User: A phenylalanine near two arginines stands out at this site on a nucleotidyltransferase domain-containing protein from Prosthecobacter sp.

Target: MVAKQDIEEYCQRIAREFRPERIILFGSHAYGTPDENSDVDLMVVMPRQPGSRQEQDIQIRRRVQADFPVDLLVRDPLEVAQRLRENDTFMQVVTQHGRVMYENRHA

Starting minibinder: MLEAFNELIELYKNAKDYGEEAFFERLREITAEFYRAVPIEVKDPEERRMAKKMFNELARRAIELWRSFQ

Here is the predicted structure of the unmutated complex.
């Protein structure tokens, strides 16, 4: 079973390297229902880099290696804000049942 | 889809209060609502995959927890 401290340390390393506006843990580890095979589901909220939208999650995985399975989504803060205003249900699930692991005070 | 997640979390939390027929009837209802909603409400394929993964995992954990009380 992946320990909560390991998830916290992984998120802090991502925050140190990439300085996102926010990292949100969601899925079973946020709900308190993980099993030994559960992925750690993370949304990293940070500005989209021009020309490499898909590369951002790959860059994170390469620069900050995890000892456990991680499923990463990288989303732009303006997109997240707009989708929440539109009542996007996936964003609602992530934000309402997720746990903020890191937040930049000056976002 | 959000409603289905909320209902599944509640089923998990209250699993000990369910007899077998009631538990699986409720789970079936929640599951049908989830799978009806996902293709309509979640357009991004990766987000759809993750939503299904999260739901199925929570459903399995609910069944395991319910079985532990029998």
């Amino acid at each position: 079973m992946v320990a909560k401290q390991d998830i916290e340390e992984y998120c802090q390393r991502i925050a140190r390297e990439f300085r996102p506006e926010r990292i949100i843990l969601f899925g079973s580890h946020a709900y308190g229902t993980p099993d030994e095979n559960s992925d750690v589901d993370l949304m990293v909220v940070m500005p989209r880099q021009p020309g490499s939208r898909q590369e951002q999650d790959i860059q994170i995985r390469r620069r900050v290696q995890a000892d456990f399975p991680v499923d990463l989504l990288v989303r732009d803060p303006l997109e997240v804000a707009q989708r929440l205003r539109e009542n996007d249900t996936f964003m609602q699930v992530v934000t309402q049942h997720g746990r903020v692991m890191y937040e930049n005070r000056h976002a | 889809m959000l409603e289905a997640f909320n209902e599944l979390i509640e089923l998990y939390k209250n699993a000990k209060d369910y007899g077998e027929e009631a538990f699986f009837e409720r789970l079936r209802e929640i599951t049908a609502e989830f799978y009806r909603a996902v293709p309509i409400e979640v357009k991004d394929p990766e987000e759809r995959r993750m939503a299904k993964k999260m739901f199925n995992e929570l459903a399995r954990r609910a069944i395991e927890l319910w079985r532990s009380f029998q």

What can be said about editing the binder?

Reply: Every structure and effect on binding here is a computed prediction, never a measurement. Each mutant is compared with the parent, the best design so far.

User: The binder's Met1 touches the target's Thr89, Phe90 and Val93, Arg49 pairs with target Asp71, and Leu58 meets target Tyr31 and Thr33. Does Met1→Trp + Arg49→Tyr + Leu58→Phe undermine the parent?

Reply: Yes, severely, in the prediction. No reliable pose emerges. Added bulk or the lost charge could be responsible.

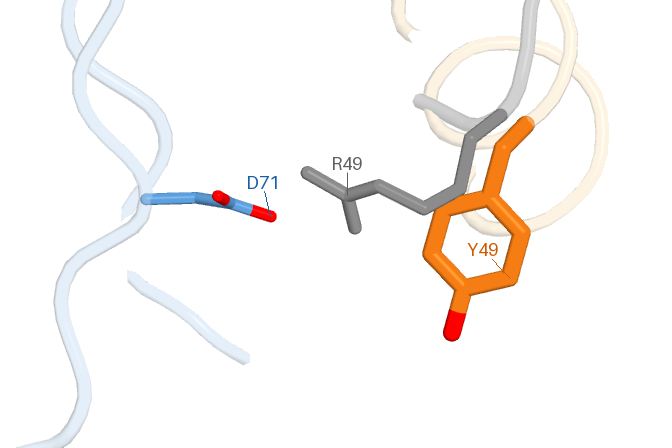
Arg49→Tyr overlaid on the parent's pose by target Asp71, with the old side chain gray, the new orange and target residues blue. Each close-up shows one of several predicted models, with close polar atoms joined by dashes; the description keeps to bonds found in a majority of the models.

User: Binder Glu41 hydrogen-bonds to target Thr89. Does Glu41→Lys impair binding?

Reply: No, predicted binding is about the same. Lysine only grazes Thr89, so that bond seems dispensable.

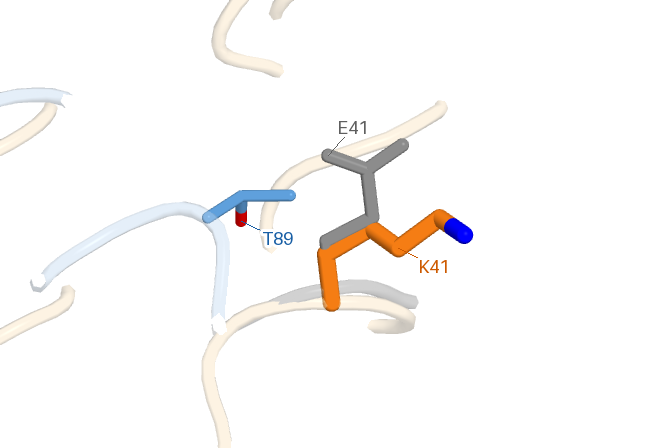
Glu41→Lys beside target Thr89.

User: Binder Glu47 forms salt bridges with target Arg75 and Arg83 and rests on Phe90, near Glu79. Is Glu47→Asp a help, a hindrance or neither?

Reply: A large predicted hindrance. Aspartate keeps both bridges and Phe90, so its contacts don't explain the loss. Its shorter reach may strain the fit.

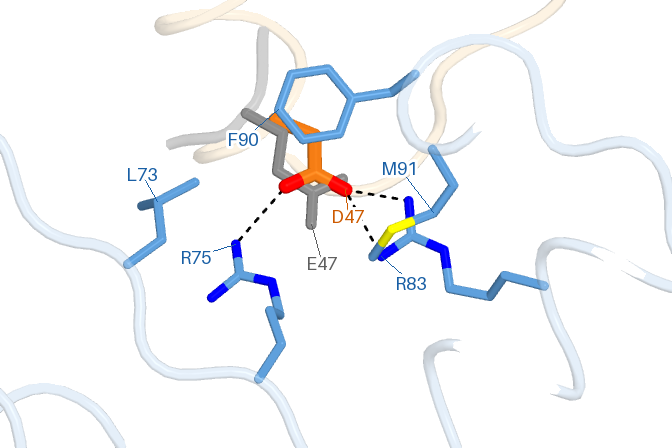
Glu47→Asp among target Arg75, Arg83 and Phe90.

User: Binder Arg60 pairs with target Asp35. What is the expected effect of Arg60→Tyr?

Reply: Much weaker binding is expected. The complex becomes uncertain, plausibly because neutral tyrosine cannot replace the salt bridge.

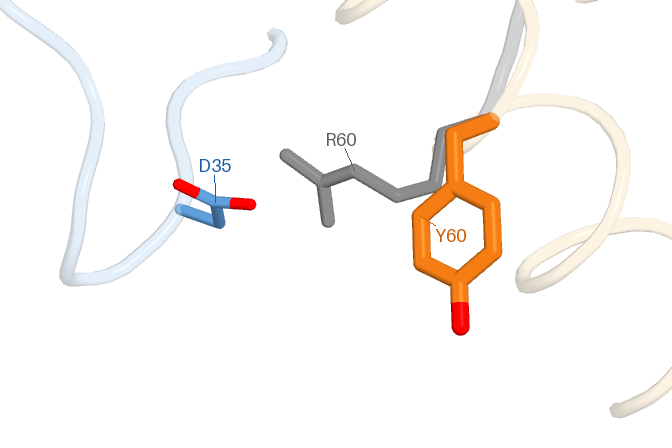
Arg60→Tyr overlaid on the parent's pose by target Asp35.

User: Does Glu41→Gln, at the binder's hydrogen bond to target Thr89, undermine the parent?

Reply: No, it is predicted to keep pace. Glutamine simply rests against Thr89, again suggesting the acid is optional.

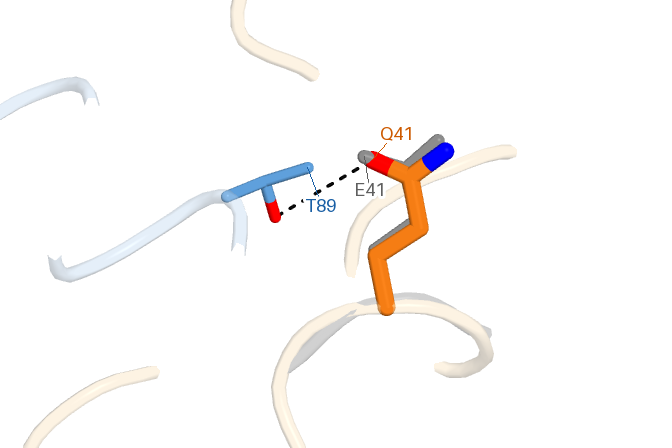
Glu41→Gln beside target Thr89.

User: Does Glu47→Tyr impair binding, given the glutamate's bridges to target Arg75 and Arg83?

Reply: Yes, predicted binding drops sharply, with no dependable pose. A bulky neutral ring probably suits the arginines poorly.

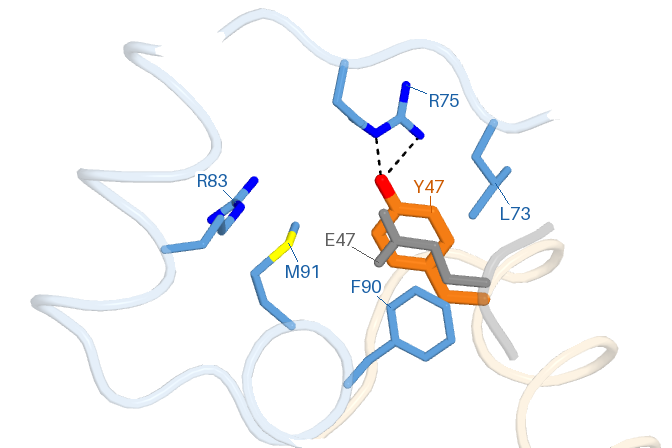
Glu47→Tyr overlaid near target Arg75, Arg83 and Phe90.

User: What is the verdict on Arg49→His, where the binder pairs with target Asp71?

Reply: A major hindrance in the model, which cannot place the binder with confidence. Shorter and mostly uncharged, histidine likely cannot sustain the pairing.

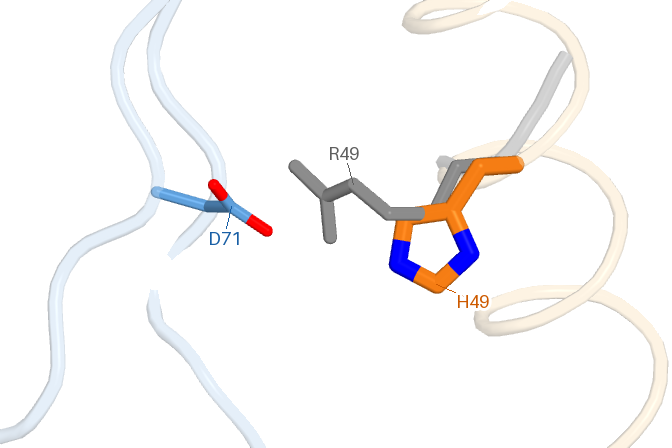
Arg49→His overlaid near target Asp71.

User: Binder Met50 lies against target Phe26, Asp41, Asp71 and Leu73. What should Met50→Val do?

Reply: Little change in binding is expected. Valine keeps only Phe26 of those, but it and binder Ala51 now touch target Phe90, which may compensate.

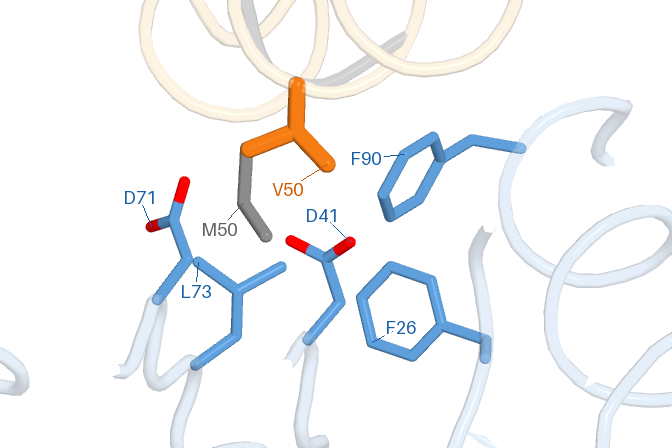
Met50→Val among target Phe26, Asp41, Asp71, Leu73 and Phe90.

User: Binder Glu46 leans on target Leu73. Does Glu46→Trp undermine the parent?

Reply: Yes, the predicted loss is large. Tryptophan still meets Leu73, but binder Met50 loses that contact and binder Arg49 loses its bridge to target Asp71. The big ring may displace its neighbours.

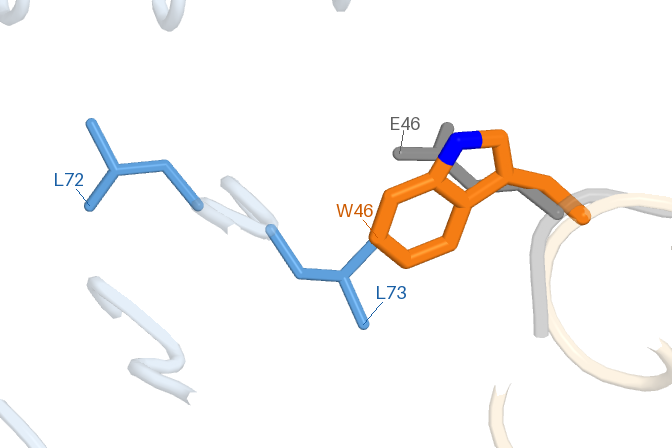
Glu46→Trp beside target Leu72 and Leu73.

User: Does Glu47→His impair binding, at the binder's link to target Arg75, Arg83 and Phe90?

Reply: Yes, modelled binding is far poorer. Histidine keeps Phe90 and hydrogen-bonds to Arg75, but both bridges go, and a new one from binder Glu46 to Arg75 is no rescue. All three replacements suggest position 47 needs glutamate's charge and length together.

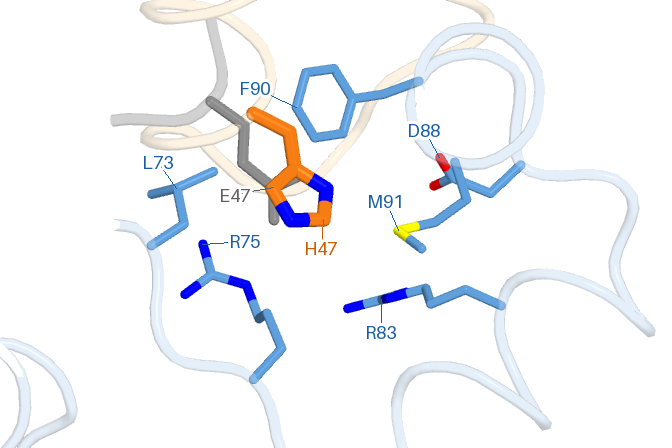
Glu47→His among target Arg75, Arg83 and Phe90.

User: Binder Leu2 touches target Gln92 and Val93. Does Leu2→Phe help or hinder?

Reply: It is predicted to help, and this mutant becomes the parent. The ring keeps both contacts and adds target Thr89, Gln96 and His97, while binder Ala51 meets target Phe90. Broader coverage of the target helix is the likely gain.

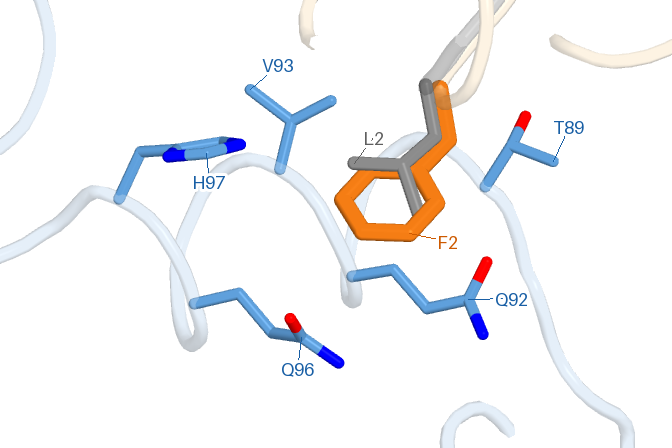
Leu2→Phe against target Thr89, Gln92, Val93, Gln96 and His97.

User: Binder Ile9 touches target His97. Binder Glu46 sits on target Leu73, now near the like charges of Asp57 and Asp71, and binder Met54 covers target Phe26 and Gly27. What is expected of Ile9→Leu + Glu46→Lys + Met54→Ile?

Reply: Stronger binding is expected, and all three carry forward. Leu9 adds target Tyr31, and Ile54 adds target Tyr31 and Asp41. Lys46 forms a salt bridge with target Asp57 and a hydrogen bond to the Leu72 backbone, though it lies near the target's Arg61. Relieved repulsion and fuller packing may both contribute, but no edit can be credited alone.

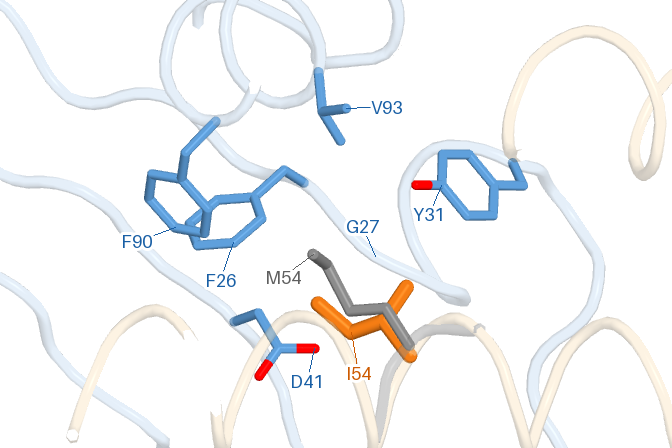
Met54→Ile among target Phe26, Gly27, Tyr31 and Asp41.

User: Binder Ile54 touches target Phe26, Gly27, Tyr31 and Asp41. Does Ile54→Val undermine that gain?

Reply: No, it holds level in the prediction, and the parent stays. Valine gives up only Asp41, so the other three contacts seem sufficient.

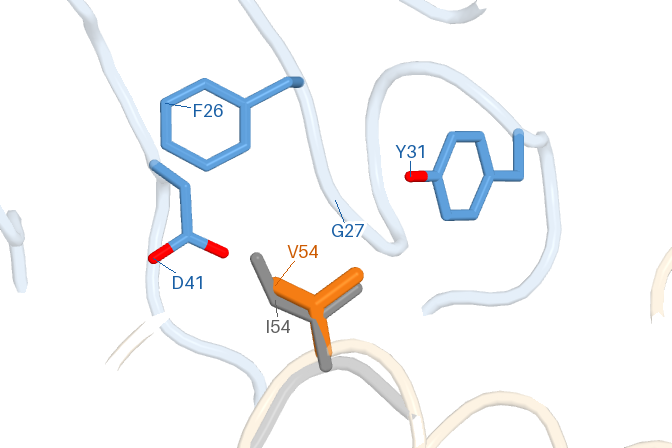
Ile54→Val among target Phe26, Gly27, Tyr31 and Asp41.

User: Binder Leu9 touches target Tyr31 and His97, Lys53 bridges target Asp39, Asp41 and Asp71, and binder Glu57 hydrogen-bonds to target Ser28 and Ser38. Does Leu9→Gln + Lys53→Asn + Glu57→Gln impair binding?

Reply: Yes, heavily, as modelled. Gln9 just brushes Tyr31, Asn53 has no stable partner, and Gln57 keeps only the Ser28 hydrogen bond while touching Ser38. Losing three salt bridges is a plausible cause, though it isn't isolated.

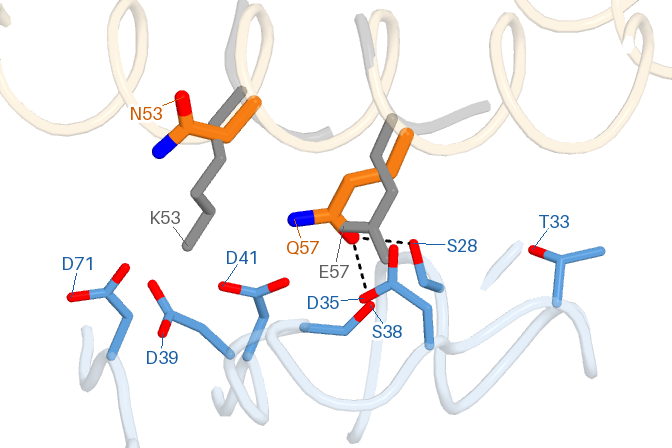
Glu57→Gln + Lys53→Asn near target Ser28, Ser38, Asp39, Asp41 and Asp71.

User: Binder Arg49 pairs with target Asp71, Met50 contacts target Phe26, Asp41, Asp71 and Leu73, and binder Arg61 hydrogen-bonds to the target backbone at Thr33 and Pro34. What is the verdict on Arg49→Trp + Met50→Leu + Arg61→Ile?

Reply: A serious predicted hindrance, with no trustworthy pose. Losing Arg49 might suffice, as the histidine mutant suggests, but the other edits may share the blame.

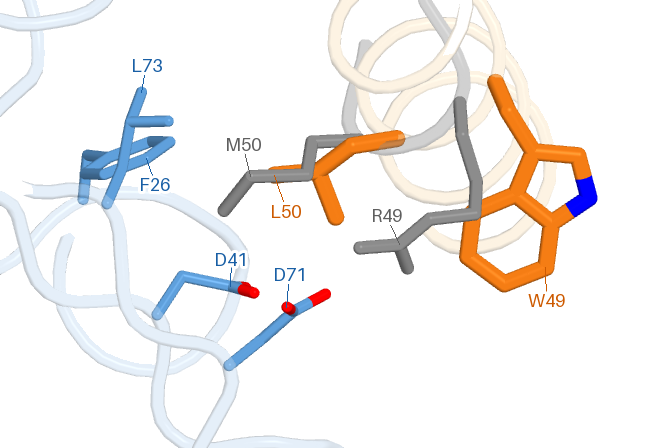
Met50→Leu + Arg49→Trp overlaid near target Phe26, Asp41, Asp71 and Leu73.

User: Binder Ala51 touches target Phe90. What is expected of Ala51→Pro?

Reply: Binding is expected to fall steeply, and the pose is unresolved. Proline lacks a backbone amide hydrogen and probably distorts the binder's third helix, which carries much of the interface.

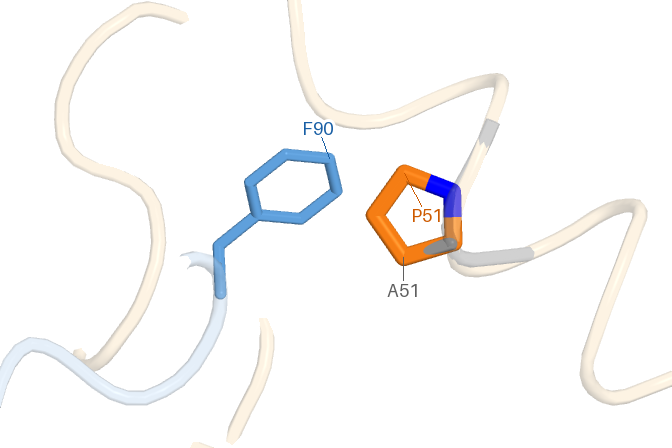
Ala51→Pro overlaid near target Phe90.

User: Binder Asn6 hydrogen-bonds to target His97. Does Asn6→Ser undermine the parent?

Reply: No, it is predicted to build on it, and the edit is kept. Serine bonds to the same histidine, so the contacts leave the gain unexplained.

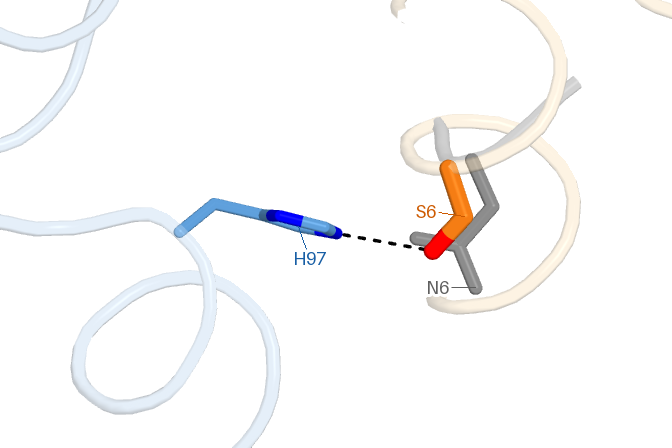
Asn6→Ser beside target His97.

User: Which design comes out best, and what does this target want?

Reply: The best carries Leu2→Phe + Asn6→Ser + Ile9→Leu + Glu46→Lys + Met54→Ile. It is predicted to bind far better than the start, with a confidently modelled interface.

Final sequence: MFEAFSELLELYKNAKDYGEEAFFERLREITAEFYRAVPIEVKDPKERRMAKKIFNELARRAIELWRSFQ

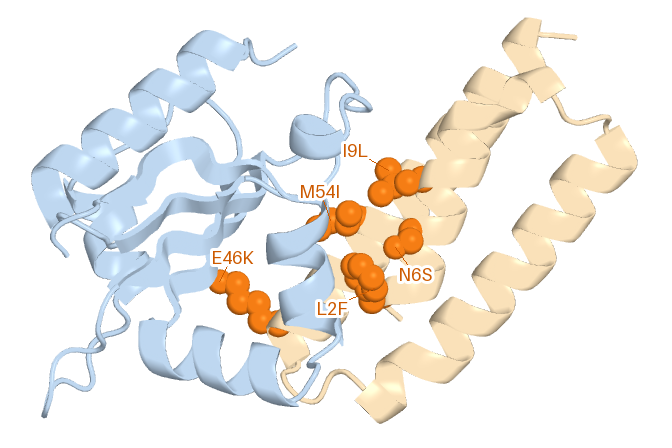
The final complex, target pale blue and binder pale orange, with changed side chains as orange spheres.

The predictions favor matched charges along the binder's third helix: Glu47 for target Arg75 and Arg83, Arg49 for target Asp71, and Arg60 for target Asp35. Lys46 and Lys53 also face target aspartates, though their support comes from combined edits.

They favor an aromatic ring at binder position 2, against the target helix around Val93, and serine at 6 for target His97. Nonpolar side chains at binder positions 9, 50 and 54 cover target Tyr31 and Phe26, with valine tolerated at 50 or 54. Binder position 41 is permissive.

They argue against shortening binder Glu47, swapping the charged anchors for rings, placing tryptophan at 46, or putting proline in the third helix.